Engineer: We have a target, a DUF5606 domain-containing protein, and a 63-residue minibinder to improve one mutation at a time.
Target sequence: MNLEKILAISGKPGLYVLKVQTRTGFVAESLTDGKKITVNLKSNVSLLSEISIYTYEGEKPLTEVMQRIATKENKGQAISHKEDNATLLAYFKEILPEYDEERVYPSDIKKVLNWYNTLQAKGLVTDLAPAAVEAAEEAPVAEEKPKKAPAAKKAKAKKEE
Starting binder sequence: NRRRRFARRMIRFFEQRMRRLMRILARLIRSGNEENEALIAFIMWILRRYFRQYQQYRWKLRQ

In silico complex, binder last:
């Protein structure tokens, strides 16, 4: 999996690839311009695979949201993150209808779209394909529950509504 | 009341995040691929950060 090494750094646009550990931190390389930076304990950094989007039912891993974008766009580009807020909100509603509209802002959607398009331009979206990429993160596990859609069986039937 | 509900939510949030990272970590370790050594170290660093935040919210719940 190539996406497991992808980092997002607060305050810096774009995405980085984790390269090597050093004595004081880690070296990461920008996907955009290839410049290397040092990441340490003071850096507000996250793996892309650990980021989630709020939904009314809890949270959805960002990688799953990006898988939905890849499916919708047939692994092509999503809309530009520079679109107006109304366009961004409508687009994201199609991708993740259950997103928590009170906690997910247009600025968050812009980040998601910009990150997706960055990955797409580097040919990394193929690792997001629902069949393969989803397995890389949760599914080896169980494919969810017994099999497929995490959905229903285990939680939904018992959730009461 | 609201603070306690929020703290419980954050506790669950970090528990789920740590659980997912632990599954990834276990897979990387099982693979034995030395190219993942930096990623393994990085995940352990994030897990420690999450554990500190998790403990902070648990402490707030005891207040």
């Amino acid at each position: 999996m190539n996406l497991e090494k992808i980092l997002a750094i607060s305050g810096k646009p774009g995405l980085y690839v984790l390269k090597v550990q050093t004595r004081t931190g880690f070296v990461a390389e920008s996907l955009t311009d290839g410049k290397k930076i040092t990441v340490n304990l003071k850096s507000n950094v996250s793996l892309l695979s650990e980021i989630s989007i709020y939904t009314y039912e809890g949270e959805k891993p960002l990688t799953e949201v990006m898988q939905r974008i890849a499916t919708k766009e047939n692994k092509g580009q999503a809309i530009s993150h520079k679109e107006d807020n109304a366009t961004l909100l409508a687009y994201f509603k199609e991708i993740l209808p259950e997103y928590d509209e009170e906690r997910v802002y247009p600025s968050d959607i812009k980040k998601v779209l910009n990150w997706y398009n960055t990955l797409q331009a580097k040919g990394l979206v193929t690792d997001l394909a629902p069949a393969a990429v989803e397995a890389a993160e949760e599914a080896p596990v169980a494919e969810e529950k017994p099999k497929k859609a995490p959905a229903a069986k285990k939680a939904k039937a018992k959730k009461e509504e | 009341n609201r603070r306690r509900r929020f703290a419980r939510r954050m506790i669950r949030f970090f528990e789920q995040r740590m659980r997912r990272l632990m599954r990834i970590l276990a897979r990387l370790i099982r693979s034995g691929n030395e190219e993942n050594e930096a990623l393994i170290a990085f995940i352990m660093w994030i897990l420690r950060r999450y554990f500190r935040q998790y403990q902070q919210y648990r402490w707030k719940l005891r207040q």
Where does the binder sit?

Analyst: Its two helices cover a patch with a greasy center and a polar rim. In helix 2, the binder's F42 lies against the target's L7, L18, F26, V45 and L47, while W45 covers N40, L41 and V45. In helix 1, R17, R20 and L21 gather around the target's E50, and R27 forms a salt bridge with its E4.

Engineer: How is each mutation judged?

Analyst: By computation alone. A structure prediction model supplies both the poses and the interface score behind each verdict; nothing here is measured in an assay.

Engineer: Step 1 is A41→D, in helix 2. A41 sits against the target's F26. Should A41→D be considered a gain-of-binding variant?

Analyst: No, it is predicted to lose binding, so A41 stays. The model finds no placement it trusts, so there are no new contacts to read. A likely reason is that a charged side chain suits the aromatic F26 poorly.

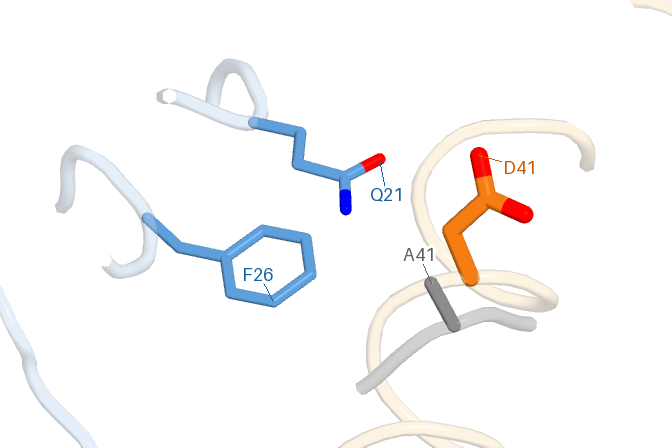
Close-up of A41→D with the target's Q21 and F26; the old side chain is gray, the new one orange and the target blue. The close-ups each come from a single predicted structure, whose polar contacts are dashed; the text follows the consensus of the predictions, so the two can differ.

Engineer: Step 2 tries A41→I at the same place, again replacing the alanine beside F26. Does it make this binder a better binder?

Analyst: No, it's predicted to be no different, and the best design so far keeps A41. In a slightly moved pose, I41 touches the target's Q21 as well as F26. The larger side chain is probably tolerated because it is still nonpolar, but the extra contact brings no predicted gain.

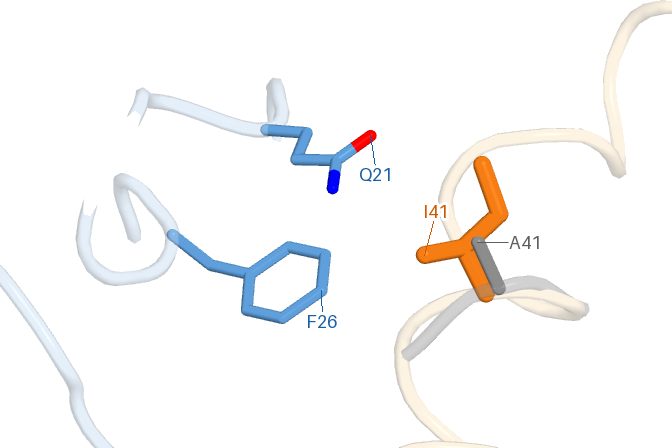
Close-up of A41→I beside the target's Q21 and F26.

Engineer: Step 3 is I46→V, also in helix 2. I46 only grazes the target's L47 and E50. Does the binder bind the target better with I46→V?

Analyst: No, about the same, by prediction, and I46 stays. The pose moves a little and V46 holds no lasting contact with the target. Trimming a side chain that contributed so little contact plausibly costs little.

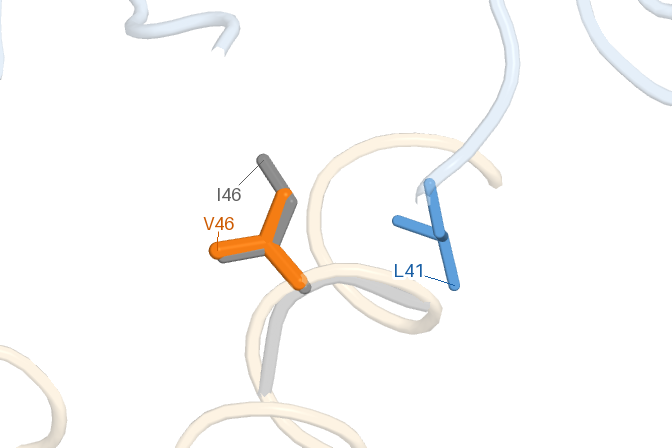
Close-up of I46→V with the target's L41.

Engineer: Step 4 turns to helix 1 with R20→K. R20 hydrogen-bonds to the backbone of the target's S49 and E50 and lies against E50 and P61. Up, down, or flat: binding after R20→K?

Analyst: Flat, in the prediction; R20 stays. K20 reaches different partners, with a hydrogen bond to the target's S52 and a salt bridge to its E59. One set of polar contacts seems to stand in for the other.

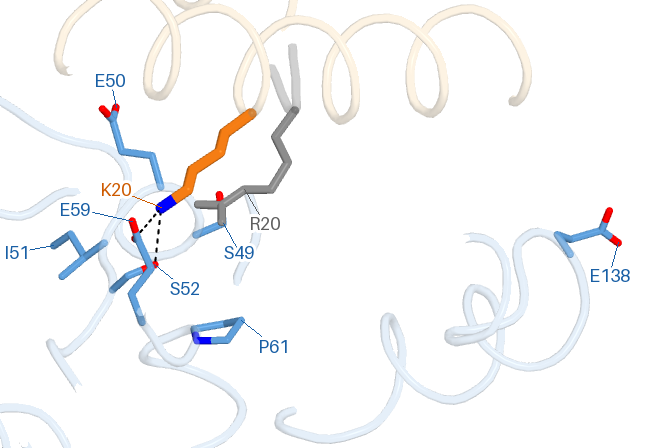
Close-up of R20→K with the target's S49, E50, S52, E59 and P61.

Engineer: Step 5 is R20→Y, replacing that same arginine and its contacts with S49, E50 and P61. Should R20→Y be considered a gain-of-binding variant?

Analyst: Yes, it is predicted to gain binding, and Y20 is carried forward. Y20 hydrogen-bonds to both the side chain and the backbone of the target's S49, and rests against S49 and E50. Tyrosine probably helps by pairing an aromatic surface with a polar hydroxyl.

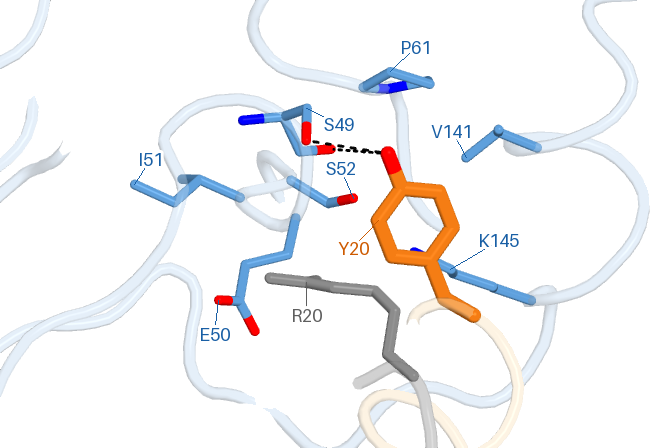
Close-up of R20→Y with the target's S49, E50 and P61.

Engineer: Step 6 is L21→N, next door in helix 1. L21 lies against the target's E50. Does L21→N make this binder a better binder?

Analyst: No, a much worse one, by prediction, so L21 stays. N21 does form a hydrogen bond to E50, in a shifted pose. That bond evidently doesn't make up for the lost leucine, which suggests that nonpolar bulk matters here.

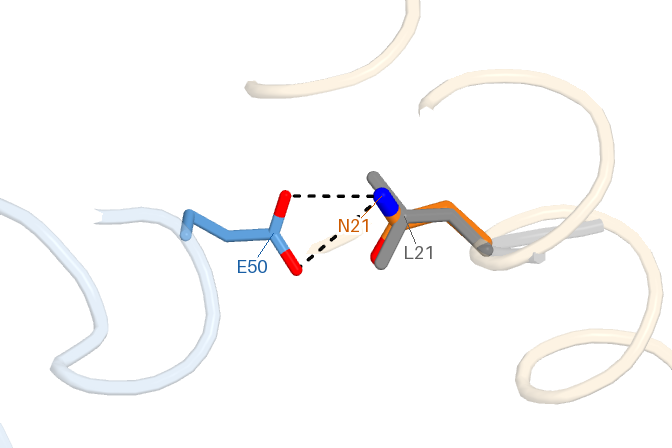
Close-up of L21→N beside the target's E50.

Engineer: Step 7 is R27→K, further along helix 1. R27 makes a salt bridge with the target's E4. Does the binder bind the target better with R27→K?

Analyst: No, far worse, according to the model, and R27 stays. No reliable pose emerges. Lysine carries the same positive charge, so charge alone can't account for the drop, and the contacts don't say what does.

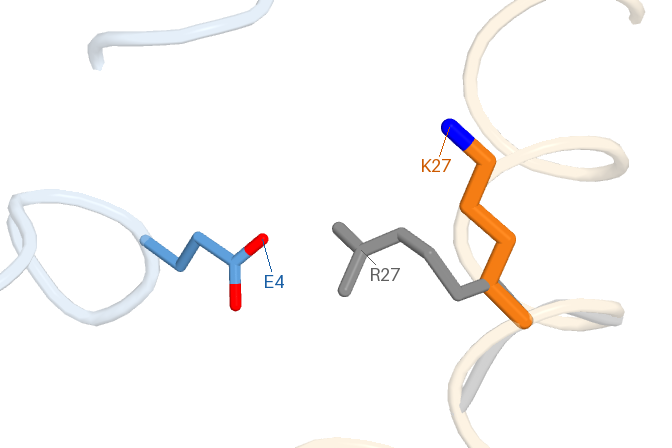
Close-up of R27→K beside the target's E4.

Engineer: Step 8 goes back to L21, the leucine against E50, with L21→G. Up, down, or flat: binding after L21→G?

Analyst: Down, and by a wide margin in the prediction; L21 stays. The model can't place this variant with confidence. Glycine has no side chain to fill the leucine's place, which fits the result for asparagine: both remove nonpolar bulk.

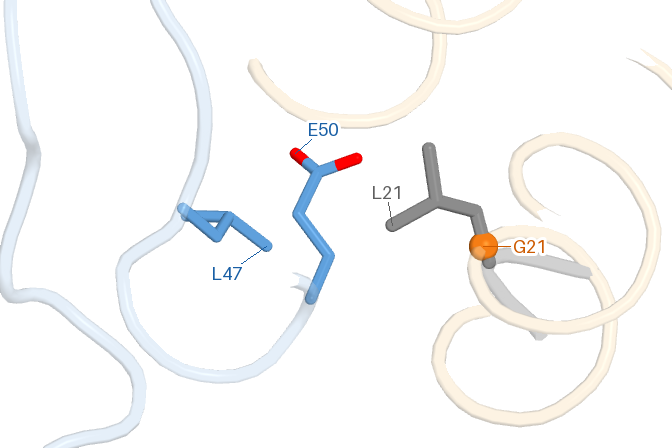
Close-up of L21→G with the target's L47 and E50.

Engineer: Step 9 is F13→Q in helix 1. F13 has no lasting contact with the target. Should F13→Q be considered a gain-of-binding variant?

Analyst: No, predicted binding is neutral, and F13 stays. Q13 now touches the target's K154, but as the pose moves, the binder's R17 loses its hydrogen bond to the backbone of E50 and its packing there. The gain and the losses may offset each other.

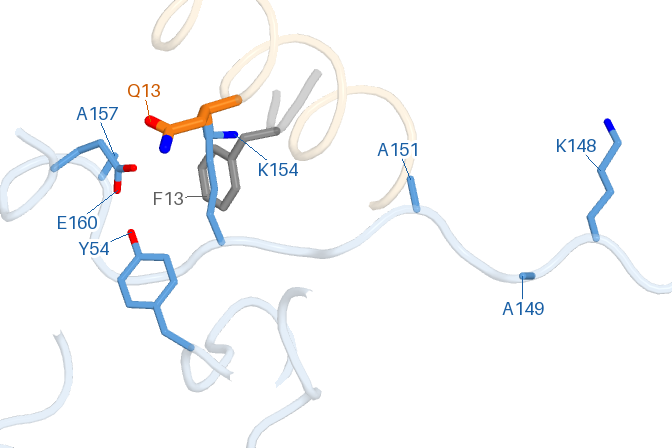
Close-up of F13→Q with the target's K154 and its neighbors, including K148 and A151.

Engineer: Step 10 is R27→G, removing the arginine that pairs with the target's E4. Does it make this binder a better binder?

Analyst: No, it's predicted to be far worse, so R27 remains. Again there is no dependable pose. Glycine can't form the salt bridge, which may contribute, but lysine failed too despite its charge. Position 27 seems to need arginine itself, for reasons the contacts leave open.

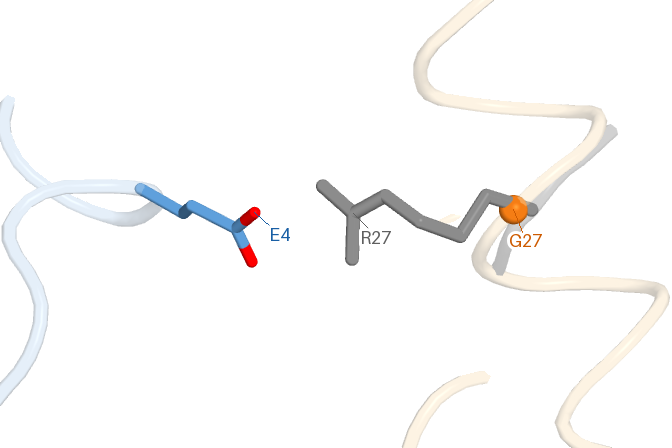
Close-up of R27→G beside the target's E4.

Engineer: Step 11 is R17→Q in helix 1. R17 has a salt bridge with the target's E50, hydrogen-bonds to its backbone and lies against it. Does the binder bind the target better with R17→Q?

Analyst: No, much worse, the model predicts, and R17 stays. It gives no pose worth reading. Glutamine is polar but uncharged, so losing the charge that pairs with E50 is a likely cause.

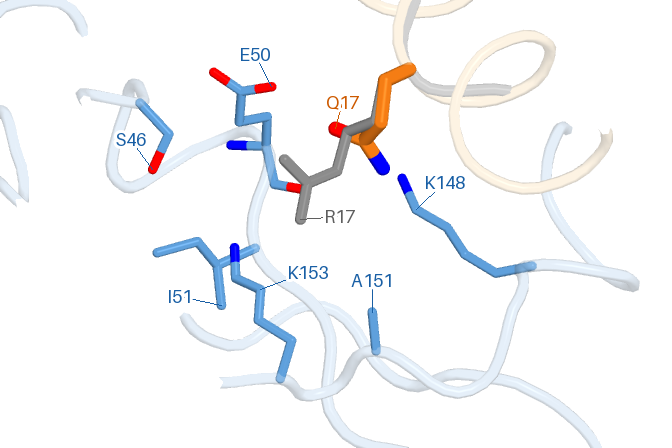
Close-up of R17→Q with the target's S46, E50 and I51.

Engineer: Step 12 is Y54→W in helix 2. Y54 makes no lasting contact with the target. Up, down, or flat: binding after Y54→W?

Analyst: Up, by prediction, and W54 joins Y20 in the best design so far. W54 doesn't hold onto the target either, though the pose moves. The contacts don't explain the gain, so any effect is presumably indirect.

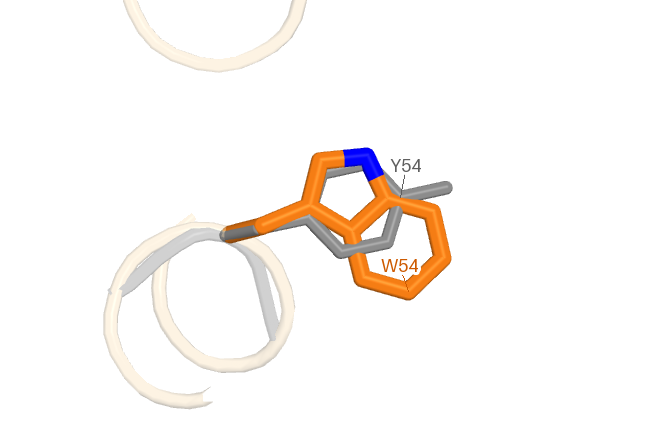
Close-up of Y54→W, with no target residue near enough to be drawn.

Engineer: Step 13 is S31→N, toward the end of helix 1. S31 has no lasting target contact. Should S31→N be considered a gain-of-binding variant?

Analyst: No, the prediction is neutral, and S31 stays. N31 makes no lasting contact either. Swapping one small polar residue for another away from the target would be expected to matter little.

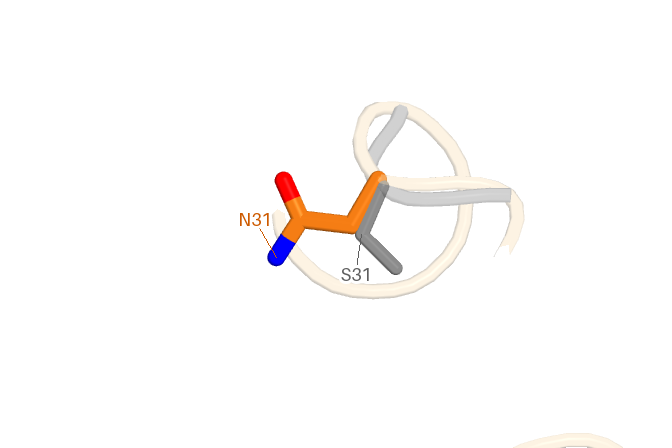
Close-up of S31→N, with no target residue near enough to be drawn.

Engineer: Step 14 is Y20→F. Y20 hydrogen-bonds to the side chain and backbone of the target's S49 and also touches E50 and E137. Does Y20→F make this binder a better binder?

Analyst: No, a worse one, by prediction, so Y20 stays. F20 still lies against S49 and E50, and it meets the target's E138 and P140, but both hydrogen bonds are gone. Phenylalanine lacks only tyrosine's hydroxyl, so that group likely accounts for the difference.

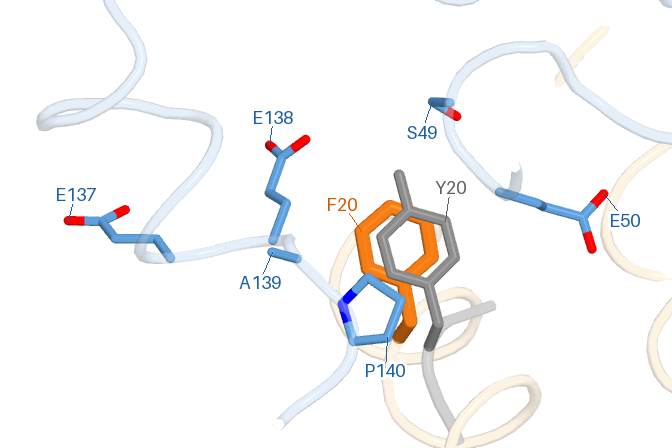
Close-up of Y20→F with the target's S49, E50, E137, E138 and P140.

Engineer: Step 15 is F42→L in helix 2. F42 sits among the target's L7, L18, F26, V45 and L47. Does the binder bind the target better with F42→L?

Analyst: Yes, better, in the prediction, and L42 is carried forward. L42 keeps L7, L18 and F26 but gives up V45 and L47. Elsewhere, the binder's L21 picks up L47 and R49 reaches N44, while W45 loses V39 and R49 loses a hydrogen bond to the backbone of S43. Leucine may simply suit this nonpolar patch in less space, though the mixed changes leave that uncertain.

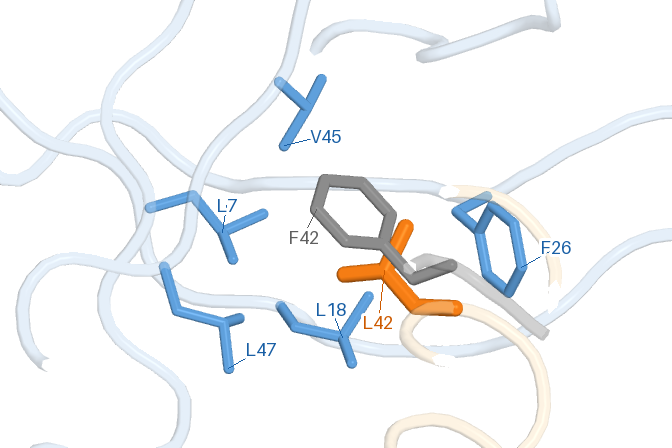
Close-up of F42→L with the target's L7, L18, F26, V45 and L47.

Engineer: Step 16 is W45→D in helix 2. W45 lies against the target's L41. Up, down, or flat: binding after W45→D?

Analyst: Down, and steeply, by prediction; W45 stays. D45 still touches L41, but the pose moves: the binder's A41 trades F26 for Q21, and Y20 loses E138. A small, charged side chain is probably a poor substitute for a broad aromatic one beside a leucine.

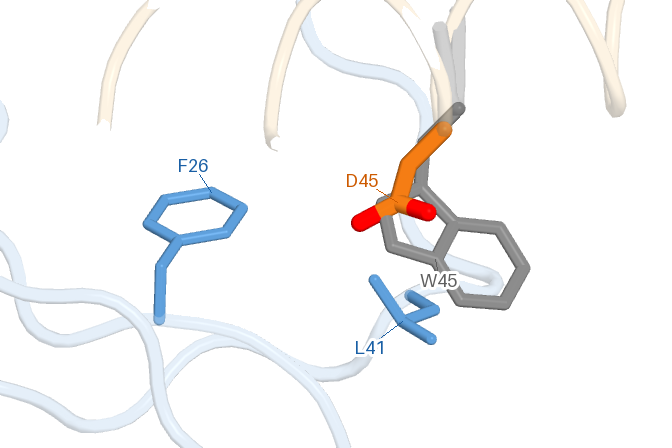
Close-up of W45→D with the target's F26 and L41.

Engineer: Step 17 is Q16→M in helix 1. Q16 touches the target's P140. Should Q16→M be considered a gain-of-binding variant?

Analyst: No, binding is predicted to be neutral, and Q16 stays. M16 has no lasting contact with the target. As the pose moves, W45 gains V39 and Y20 loses E138, small changes that may cancel out.

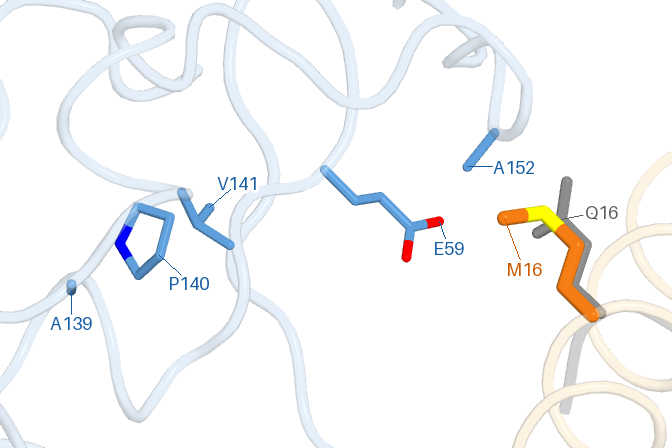
Close-up of Q16→M with the target's E59, P140 and V141.

Engineer: Which design is the best overall?

Analyst: The one carrying R20→Y, Y54→W and F42→L, predicted to bind far better than the starting design.
Best binder sequence: NRRRRFARRMIRFFEQRMRYLMRILARLIRSGNEENEALIALIMWILRRYFRQWQQYRWKLRQ

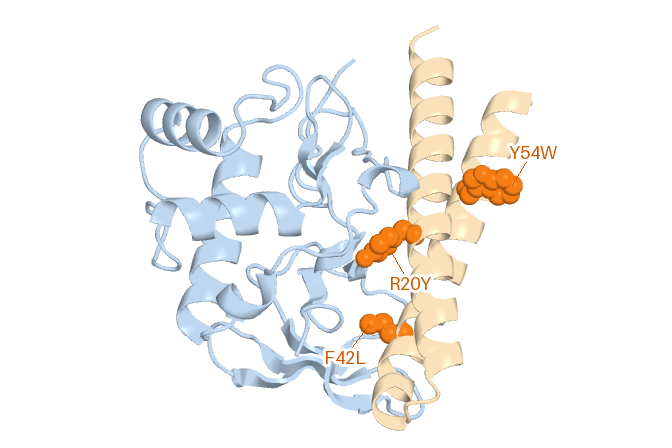
The whole final complex, with the target in pale blue, the binder in pale orange and the changed side chains as orange spheres.

Engineer: So what does this target want from a binder?

Analyst: In helix 1, the predictions favor a tyrosine at 20, with both its ring and its hydroxyl, to meet the target's S49 and E50. They favor leucine at 21, where asparagine and glycine both fail badly, and arginine at 17 to pair with E50. They also favor arginine at 27, near E4, where even lysine falls far short.

In helix 2, they favor leucine over phenylalanine at 42, against L7, L18 and F26, and a small or aliphatic residue at 41, beside F26. Tryptophan at 45 looks valuable next to L41, though aspartate is the only alternative tried. Tryptophan at 54 is also favored, without a contact to explain it.

Engineer: And what should a designer avoid?

Analyst: Acidic residues at 41 and 45, facing the nonpolar patch, and any loss of nonpolar bulk at 21. A new hydrogen bond is no guarantee either, as L21→N shows. Positions 13, 16, 31 and 46 appear tolerant of the single change tried at each. L39, R49 and Y50 also touch the target but were never mutated, so their importance remains open.